Student: The target is small ribosomal subunit protein bS18 from Candidatus Berkelbacteria: MRKKCIFCQHKVTAIDFKETALLGRFLSSWAKIKPARENGTCAKHQRKLKLAIKNARFMGLMPFTKG

The starting binder is a nanobody, numbered sequentially along its chain: QVQLQESGGGLVQAGGSLRLSCAASGNTSGLLVMGWYRQAPGKERELVASILSGGGTDYADSVKGRFTISRDNAKNTVYLQMNSLKPEDTAVYYCAAIDVRLLRSLQVGEESYDYWGQGTQVTVSS

The predicted pose of the binder on its target:
Amino acid sequence: MRKKCIFCQHKVTAIDFKETALLGRFLSSWAKIKPARENGTCAKHQRKLKLAIKNARFMGLMPFTKG
Amino acid sequence: QVQLQESGGGLVQAGGSLRLSCAASGNTSGLLVMGWYRQAPGKERELVASILSGGGTDYADSVKGRFTISRDNAKNTVYLQMNSLKPEDTAVYYCAAIDVRLLRSLQVGEESYDYWGQGTQVTVSS
């Protein structure tokens, strides 16, 4: 396989919620979290991505869903 | 616009060491991945090592335990410490980077790298 999930490739165990430029790439225009197929993540790292985005929203670093 | 400049290449005897550096300049705040590819004559270019801005690393199996990638985010510089060099490591080494601002998918490969340096020659004599 020539392409890999970037987090799998780099043995990432946690996704930093302060990396908002990265996290923002994986929200839709309504600020909903894109599904794993669309993001290119494995299931494990999709869950970690969701957690990081939730934490960033809680800390005021990223928006909740836009109307 | 980001420019990558490699340094530290040269000629070294087998068993020796070299340290490559790659300095990024320009609009560097979004460099998610920095890494090193190499290309030996007549061969396809291959990933040697890469490092995320958060510190996670990846290495080709052929260099594990001998090469160490590191990154100074404040200087926008990535380093490759190459120990126990072998003639098989002889190649042009290219610095490359992925810009988070251009990233469309977390499924990445060589084609996902947005910026490439000019390359630096590493030659390991037996």

Where do they meet?

Tutor: The site combines hydrophobic target residues I6, F7, L22 and F26 with H10 and the basic K3, K4 and R25. The nanobody's CDR1 loop covers I6, CDR2 meets H10, and CDR3 reaches from R25 to K3. All structures and outcomes here come from computation, not measurement.

Student: What does V100L + Q107D do? Binder V100 touches target A21 and L22, while Q107 touches target K4 and G40.

Tutor: Predicted binding is essentially unchanged, so the start remains the parent sequence. L100 reaches target R25 and D107 hydrogen-bonds to the target backbone, but binder R101 loses its bond to R25, perhaps cancelling the gains.

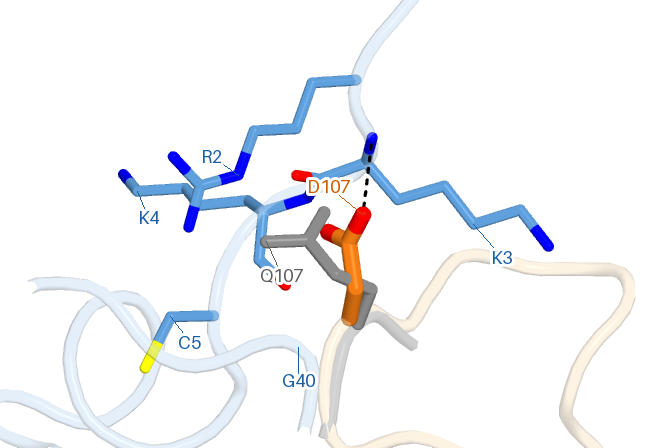
Q107D beside target K3, K4 and G40, with the old side chain gray, the new orange and target residues blue. Only one of the repeated predictions is pictured each time, with dashes for its possible hydrogen bonds; the description keeps to bonds found in a majority of the models.

Student: And L106M + E111D? L106 lies against target I6, F7, F26 and T41, and E111 forms a salt bridge with target K3.

Tutor: The modelled interface improves, and both changes are kept. M106 has the same neighbors and D111 retains the bridge, so the contacts don't explain the gain.

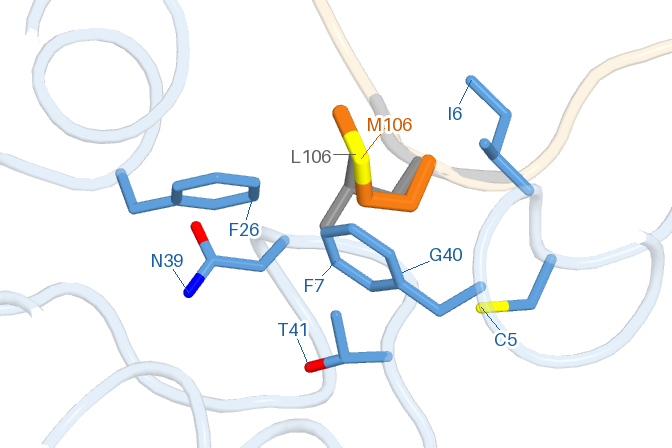
L106M among target I6, F7, F26 and T41.

Student: What about S53F + S112W? These serines only graze target E19 and K3, respectively.

Tutor: That variant scores below the parent sequence. F53 meets target A21, L22 and R25, and W112 meets I6. However, the binder shifts and its L32 and V100 leave target L22, which may outweigh the new packing.

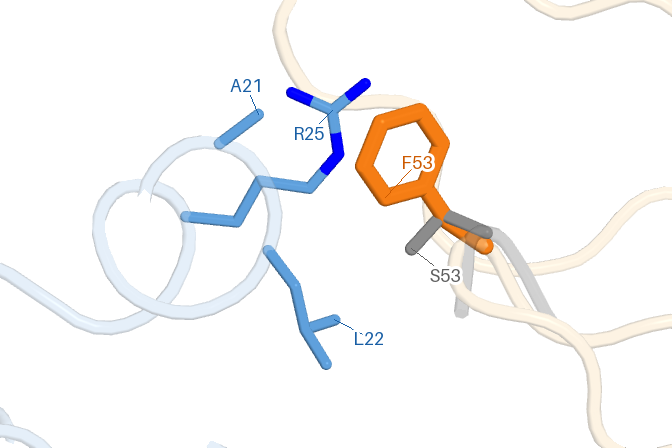
S53F near target A21, L22 and R25, with the old binder laid onto the new pose.

Student: In G56N + S105D, the glycine starts out brushing target H10, and the serine target N39 and G40. What happens?

Tutor: Predicted binding is improved, making this the parent sequence. N56 rests against target H10 and V12, and D105 against N39. Filling out these loose contacts may compensate for binder D111 losing its salt bridge.

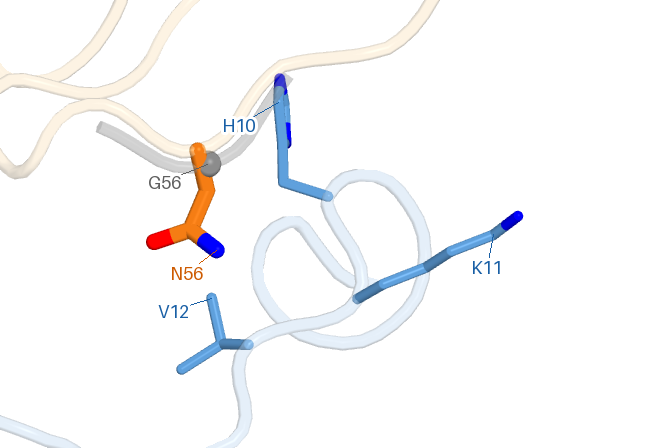
G56N beside target H10, K11 and V12.

Student: How does G54L + Q107E fare? G54 hardly reaches target E19, while Q107 now touches target C5 and hydrogen-bonds to G40's backbone.

Tutor: It is computed to be strongly unfavorable. L54 contacts target E19 and L22, and E107 contacts K4 and G40 without that hydrogen bond. The lost bond or the bulk at 54 could be responsible.

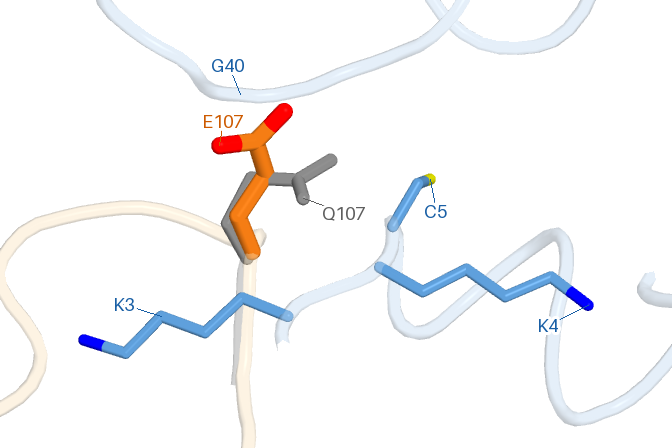
Q107E beside target K4, C5 and G40.

Student: And D58S + G109Y? D58 hydrogen-bonds to target Q9 and touches H10, while G109 skims target K3.

Tutor: The modelled interface deteriorates. S58 bonds to Q9's backbone and Y109 leans on K3, but binder V108 loses its backbone bond to target K4, suggesting a disturbed CDR3.

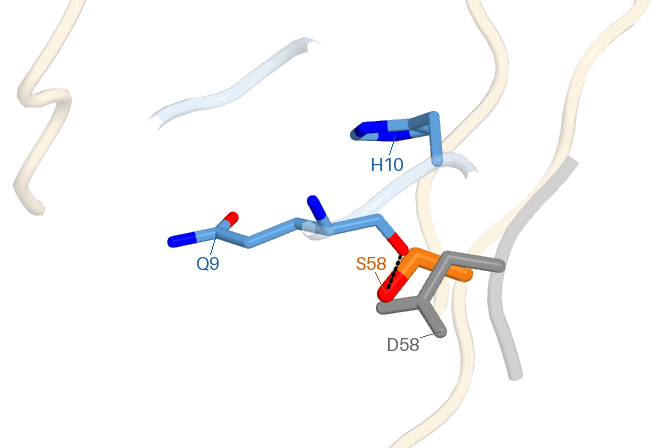
D58S beside target Q9 and H10.

Student: What of V100L + M106L? V100 contacts target A21 and L22, and M106 target I6, F7, F26 and T41.

Tutor: Predicted binding is reduced. L100 adds target R25 and L106 keeps the same partners, while binder L103 and Q107 lose some packing. Together with L106M + E111D, this hints that methionine fits better, though neither variant isolates it.

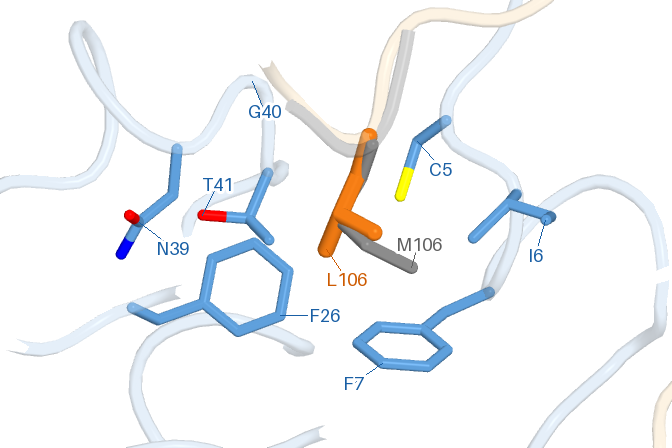
M106L among target I6, F7, F26 and T41.

Student: How about S53F + Q107E? S53 grazes target E19, and Q107 engages target C5 and G40.

Tutor: This scores above the parent sequence and replaces it. F53 settles against target A21, L22 and R25, and E107 against K3 and K4. The binder shifts: its S29 and L31 gain backbone hydrogen bonds with R25. Aromatic packing and an acid near lysines plausibly suit this pose. Both changes also occur in unfavorable pairs, so context appears to matter.

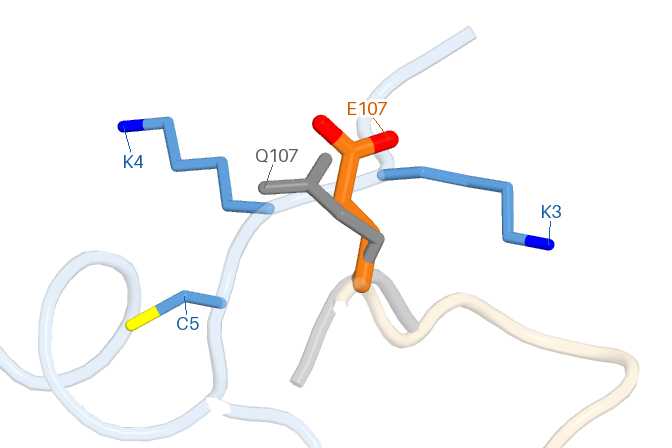
Q107E near target K3 and K4, with the old binder laid onto the new pose.

Student: And L52F + D105S? L52 now touches target F7 and H10, while D105 has a salt bridge to target K3 and backbone bonds to R37 and G40.

Tutor: The pair is expected to hurt badly. F52 adds target V12, but S105 keeps only glancing contacts, and binder S29 and L31 release R25 as the pose moves. Losing the aspartate is a plausible cause.

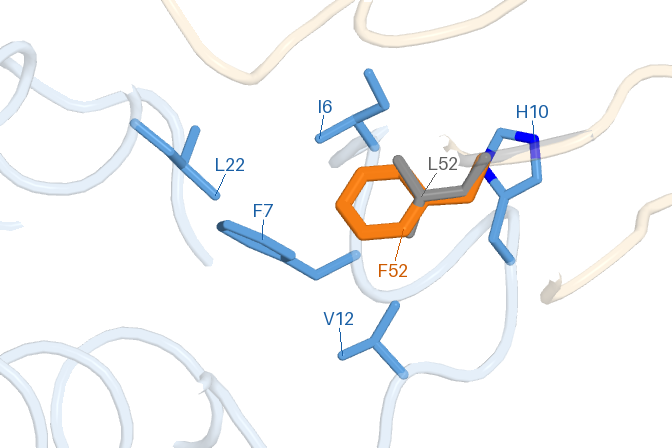
L52F near target F7, H10 and V12, with the old binder laid onto the new pose.

Student: What about V100D + D105S? V100 now lies against target R25 and F26, with a backbone bond to K34, and D105 pairs with target K3.

Tutor: Predicted binding is greatly reduced, and the binder has no reliable placement from which to read contacts. A charge beside F26 and removal of the salt bridge could both be costly.

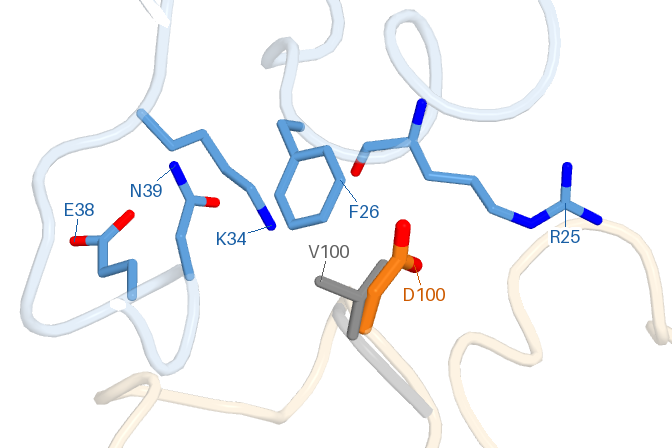
V100D near target R25, F26 and K34, laid onto the parent's pose.

Student: And F53Y + V108W? F53 contacts target A21, L22 and R25, while V108 touches target I6 and bonds to K4's backbone.

Tutor: It scores far below the parent sequence, with no dependable pose. Tryptophan may be too large there, though the tyrosine could contribute.

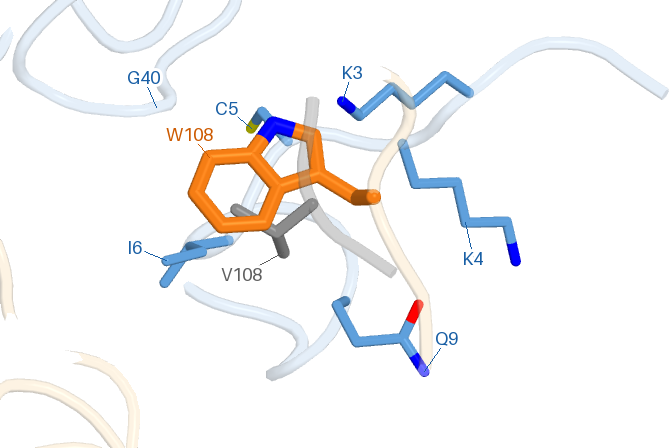
V108W beside target K4, I6 and Q9.

Student: What if those same residues, with those same contacts, undergo F53G + V108D?

Tutor: That is computed to be highly unfavorable, and the pose is uncertain. Both changes remove hydrophobic side chains, probably sacrificing packing in two places.

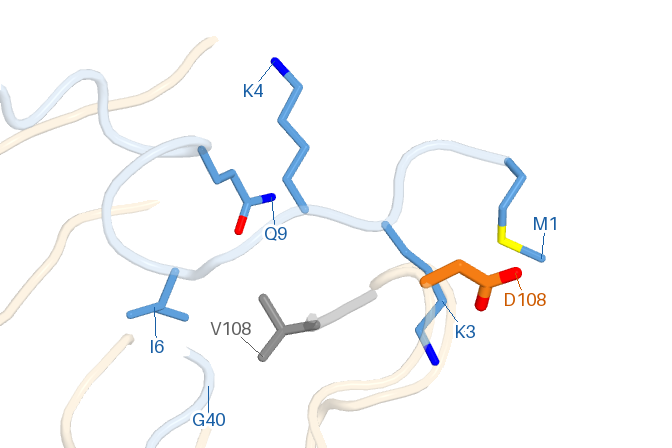
V108D near target K4 and I6, laid onto the parent's pose.

Student: How does L31N + R101K do? Binder L31 has its backbone bond with target R25, and R101 only brushes target K34.

Tutor: The modelled interface deteriorates sharply. Both new residues scarcely reach the target, the pose shifts, and binder L32 leaves target I6 and F26. The CDR1 bonds to R25 also go, so L31 may help shape that loop.

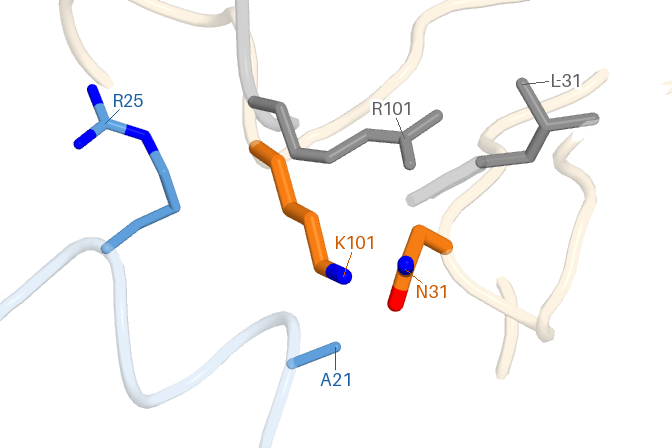
L31N + R101K near target A21 and R25, with the old binder laid onto the new pose.

Student: And V100L + D105S, starting from valine against target R25 and F26 and aspartate paired with target K3?

Tutor: Predicted binding is much reduced. In a shifted pose, L100 meets target A21, L22 and R25, while S105 makes little contact. All three variants containing D105S fare badly, which implicates it without isolating it.

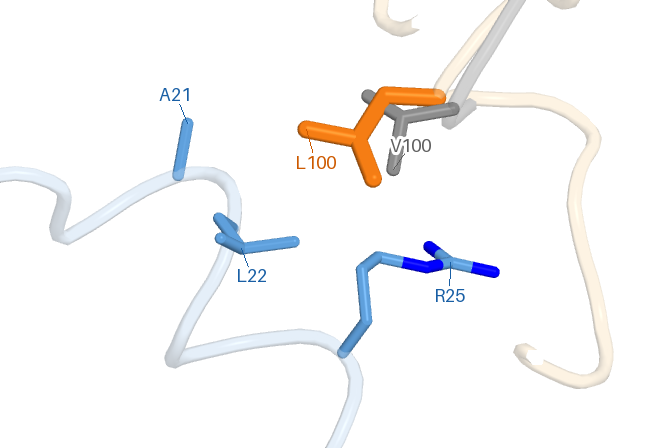
V100L near target A21, L22 and R25, with the old binder laid onto the new pose.

Student: What does G54A + L103Y do? G54 skims target L22, and L103 rests on target N39.

Tutor: It is expected to hurt greatly, and no trustworthy pose emerges. Either larger side chain might crowd the interface.

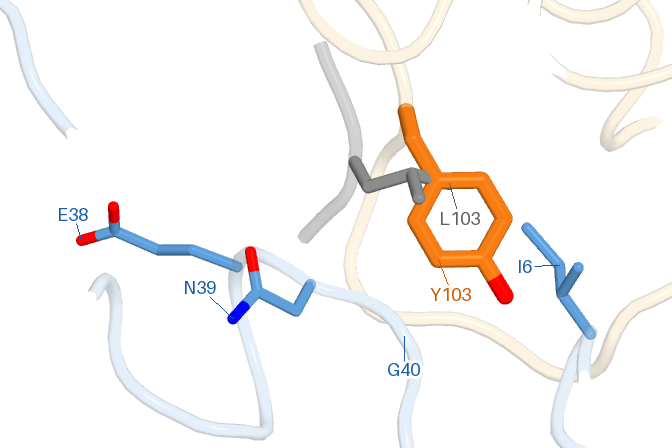
L103Y beside target I6, E38 and N39.

Student: And G30S + L52R? Binder G30 grazes target R25, while L52 sits against target F7 and H10.

Tutor: This scores far below the parent sequence and cannot be placed reliably. Arginine may be a poor match for a partly hydrophobic patch on a basic target, or CDR1 may need glycine's flexibility.

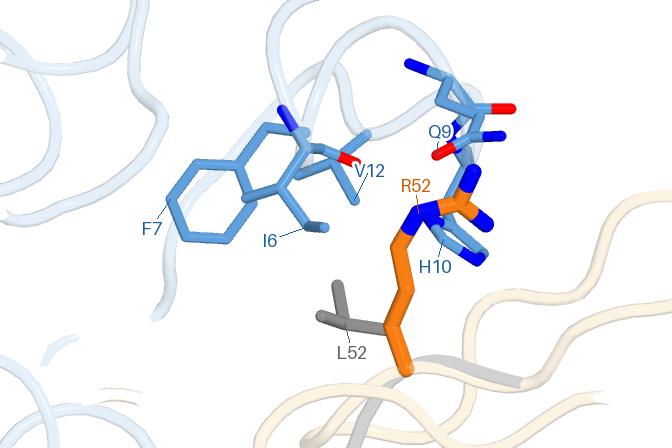
L52R near target F7 and H10, laid onto the parent's pose.

Student: What about L32A + F53Y? Binder L32 touches target I6 and F26, and F53 target A21, L22 and R25.

Tutor: Predicted binding is sharply reduced. Y53 keeps the same partners, whereas A32 hardly reaches the target, so lost leucine packing seems the likelier cause.

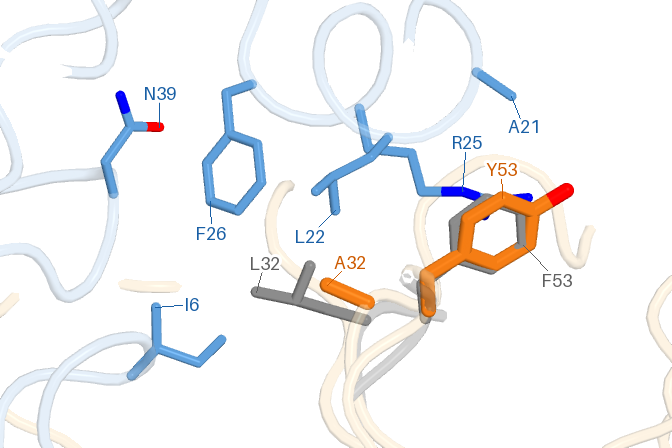
L32A + F53Y among target I6, A21, L22, R25 and F26.

Student: And M106Q + D111W? M106 now contacts target A36, R37 and C42, and D111 forms a salt bridge with target K3.

Tutor: The pair is computed to be unfavorable. Q106 adds a hydrogen bond to target T41's backbone but loses C42, and W111 touches K3 without pairing charges. Either loss could explain it.

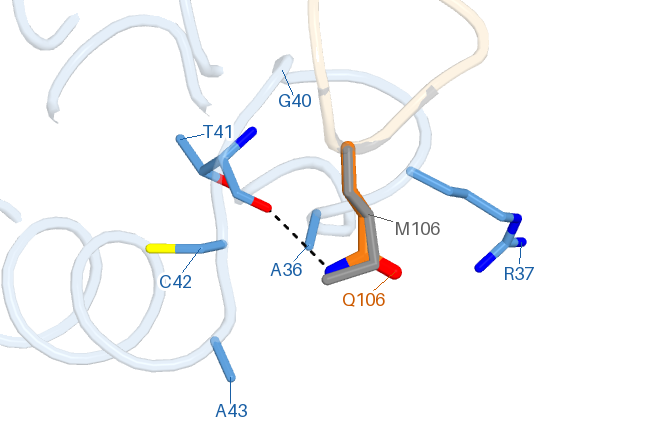
M106Q among target A36, R37, T41 and C42.

Student: Which design comes out best overall?

Tutor: The one carrying S53F + G56N + S105D + L106M + Q107E + E111D, which scores far above the start and has a confidently predicted interface: QVQLQESGGGLVQAGGSLRLSCAASGNTSGLLVMGWYRQAPGKERELVASILFGGNTDYADSVKGRFTISRDNAKNTVYLQMNSLKPEDTAVYYCAAIDVRLLRDMEVGEDSYDYWGQGTQVTVSS

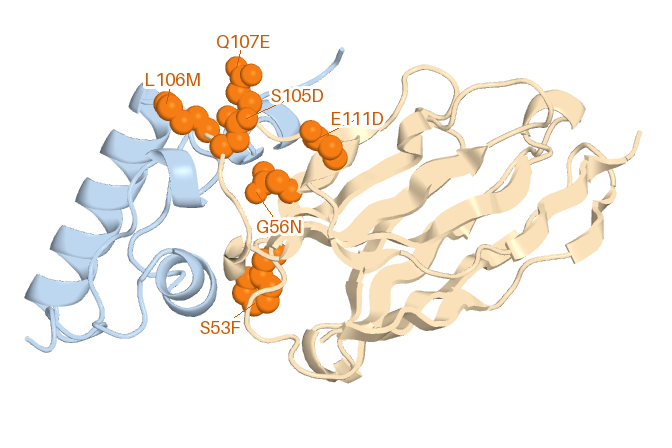
The final complex, with the target pale blue, the binder pale orange and changed side chains as orange spheres.

Student: So what does this target want from a binder?

Tutor: Since the changes come in pairs, individual preferences are inferences. The predictions favor hydrophobic binder residues over the target's nonpolar surface: L32 and V108 on I6, L52 on F7, V100 on F26, and aromatic F53 on A21 and L22. They also favor polar N56 beside target H10, flexible M106 against target A36 and C42, and acids at binder 105, 107 and 111 near target K3 and K4.

Backbone hydrogen bonds appear worth preserving, from CDR1 to target R25 and from CDR3 to target K4, R37, G40 and T41. The predictions disfavor variants that put charge at binder 52, 100 or 108, shrink L32, enlarge G54 or V108, or remove the acid at 105.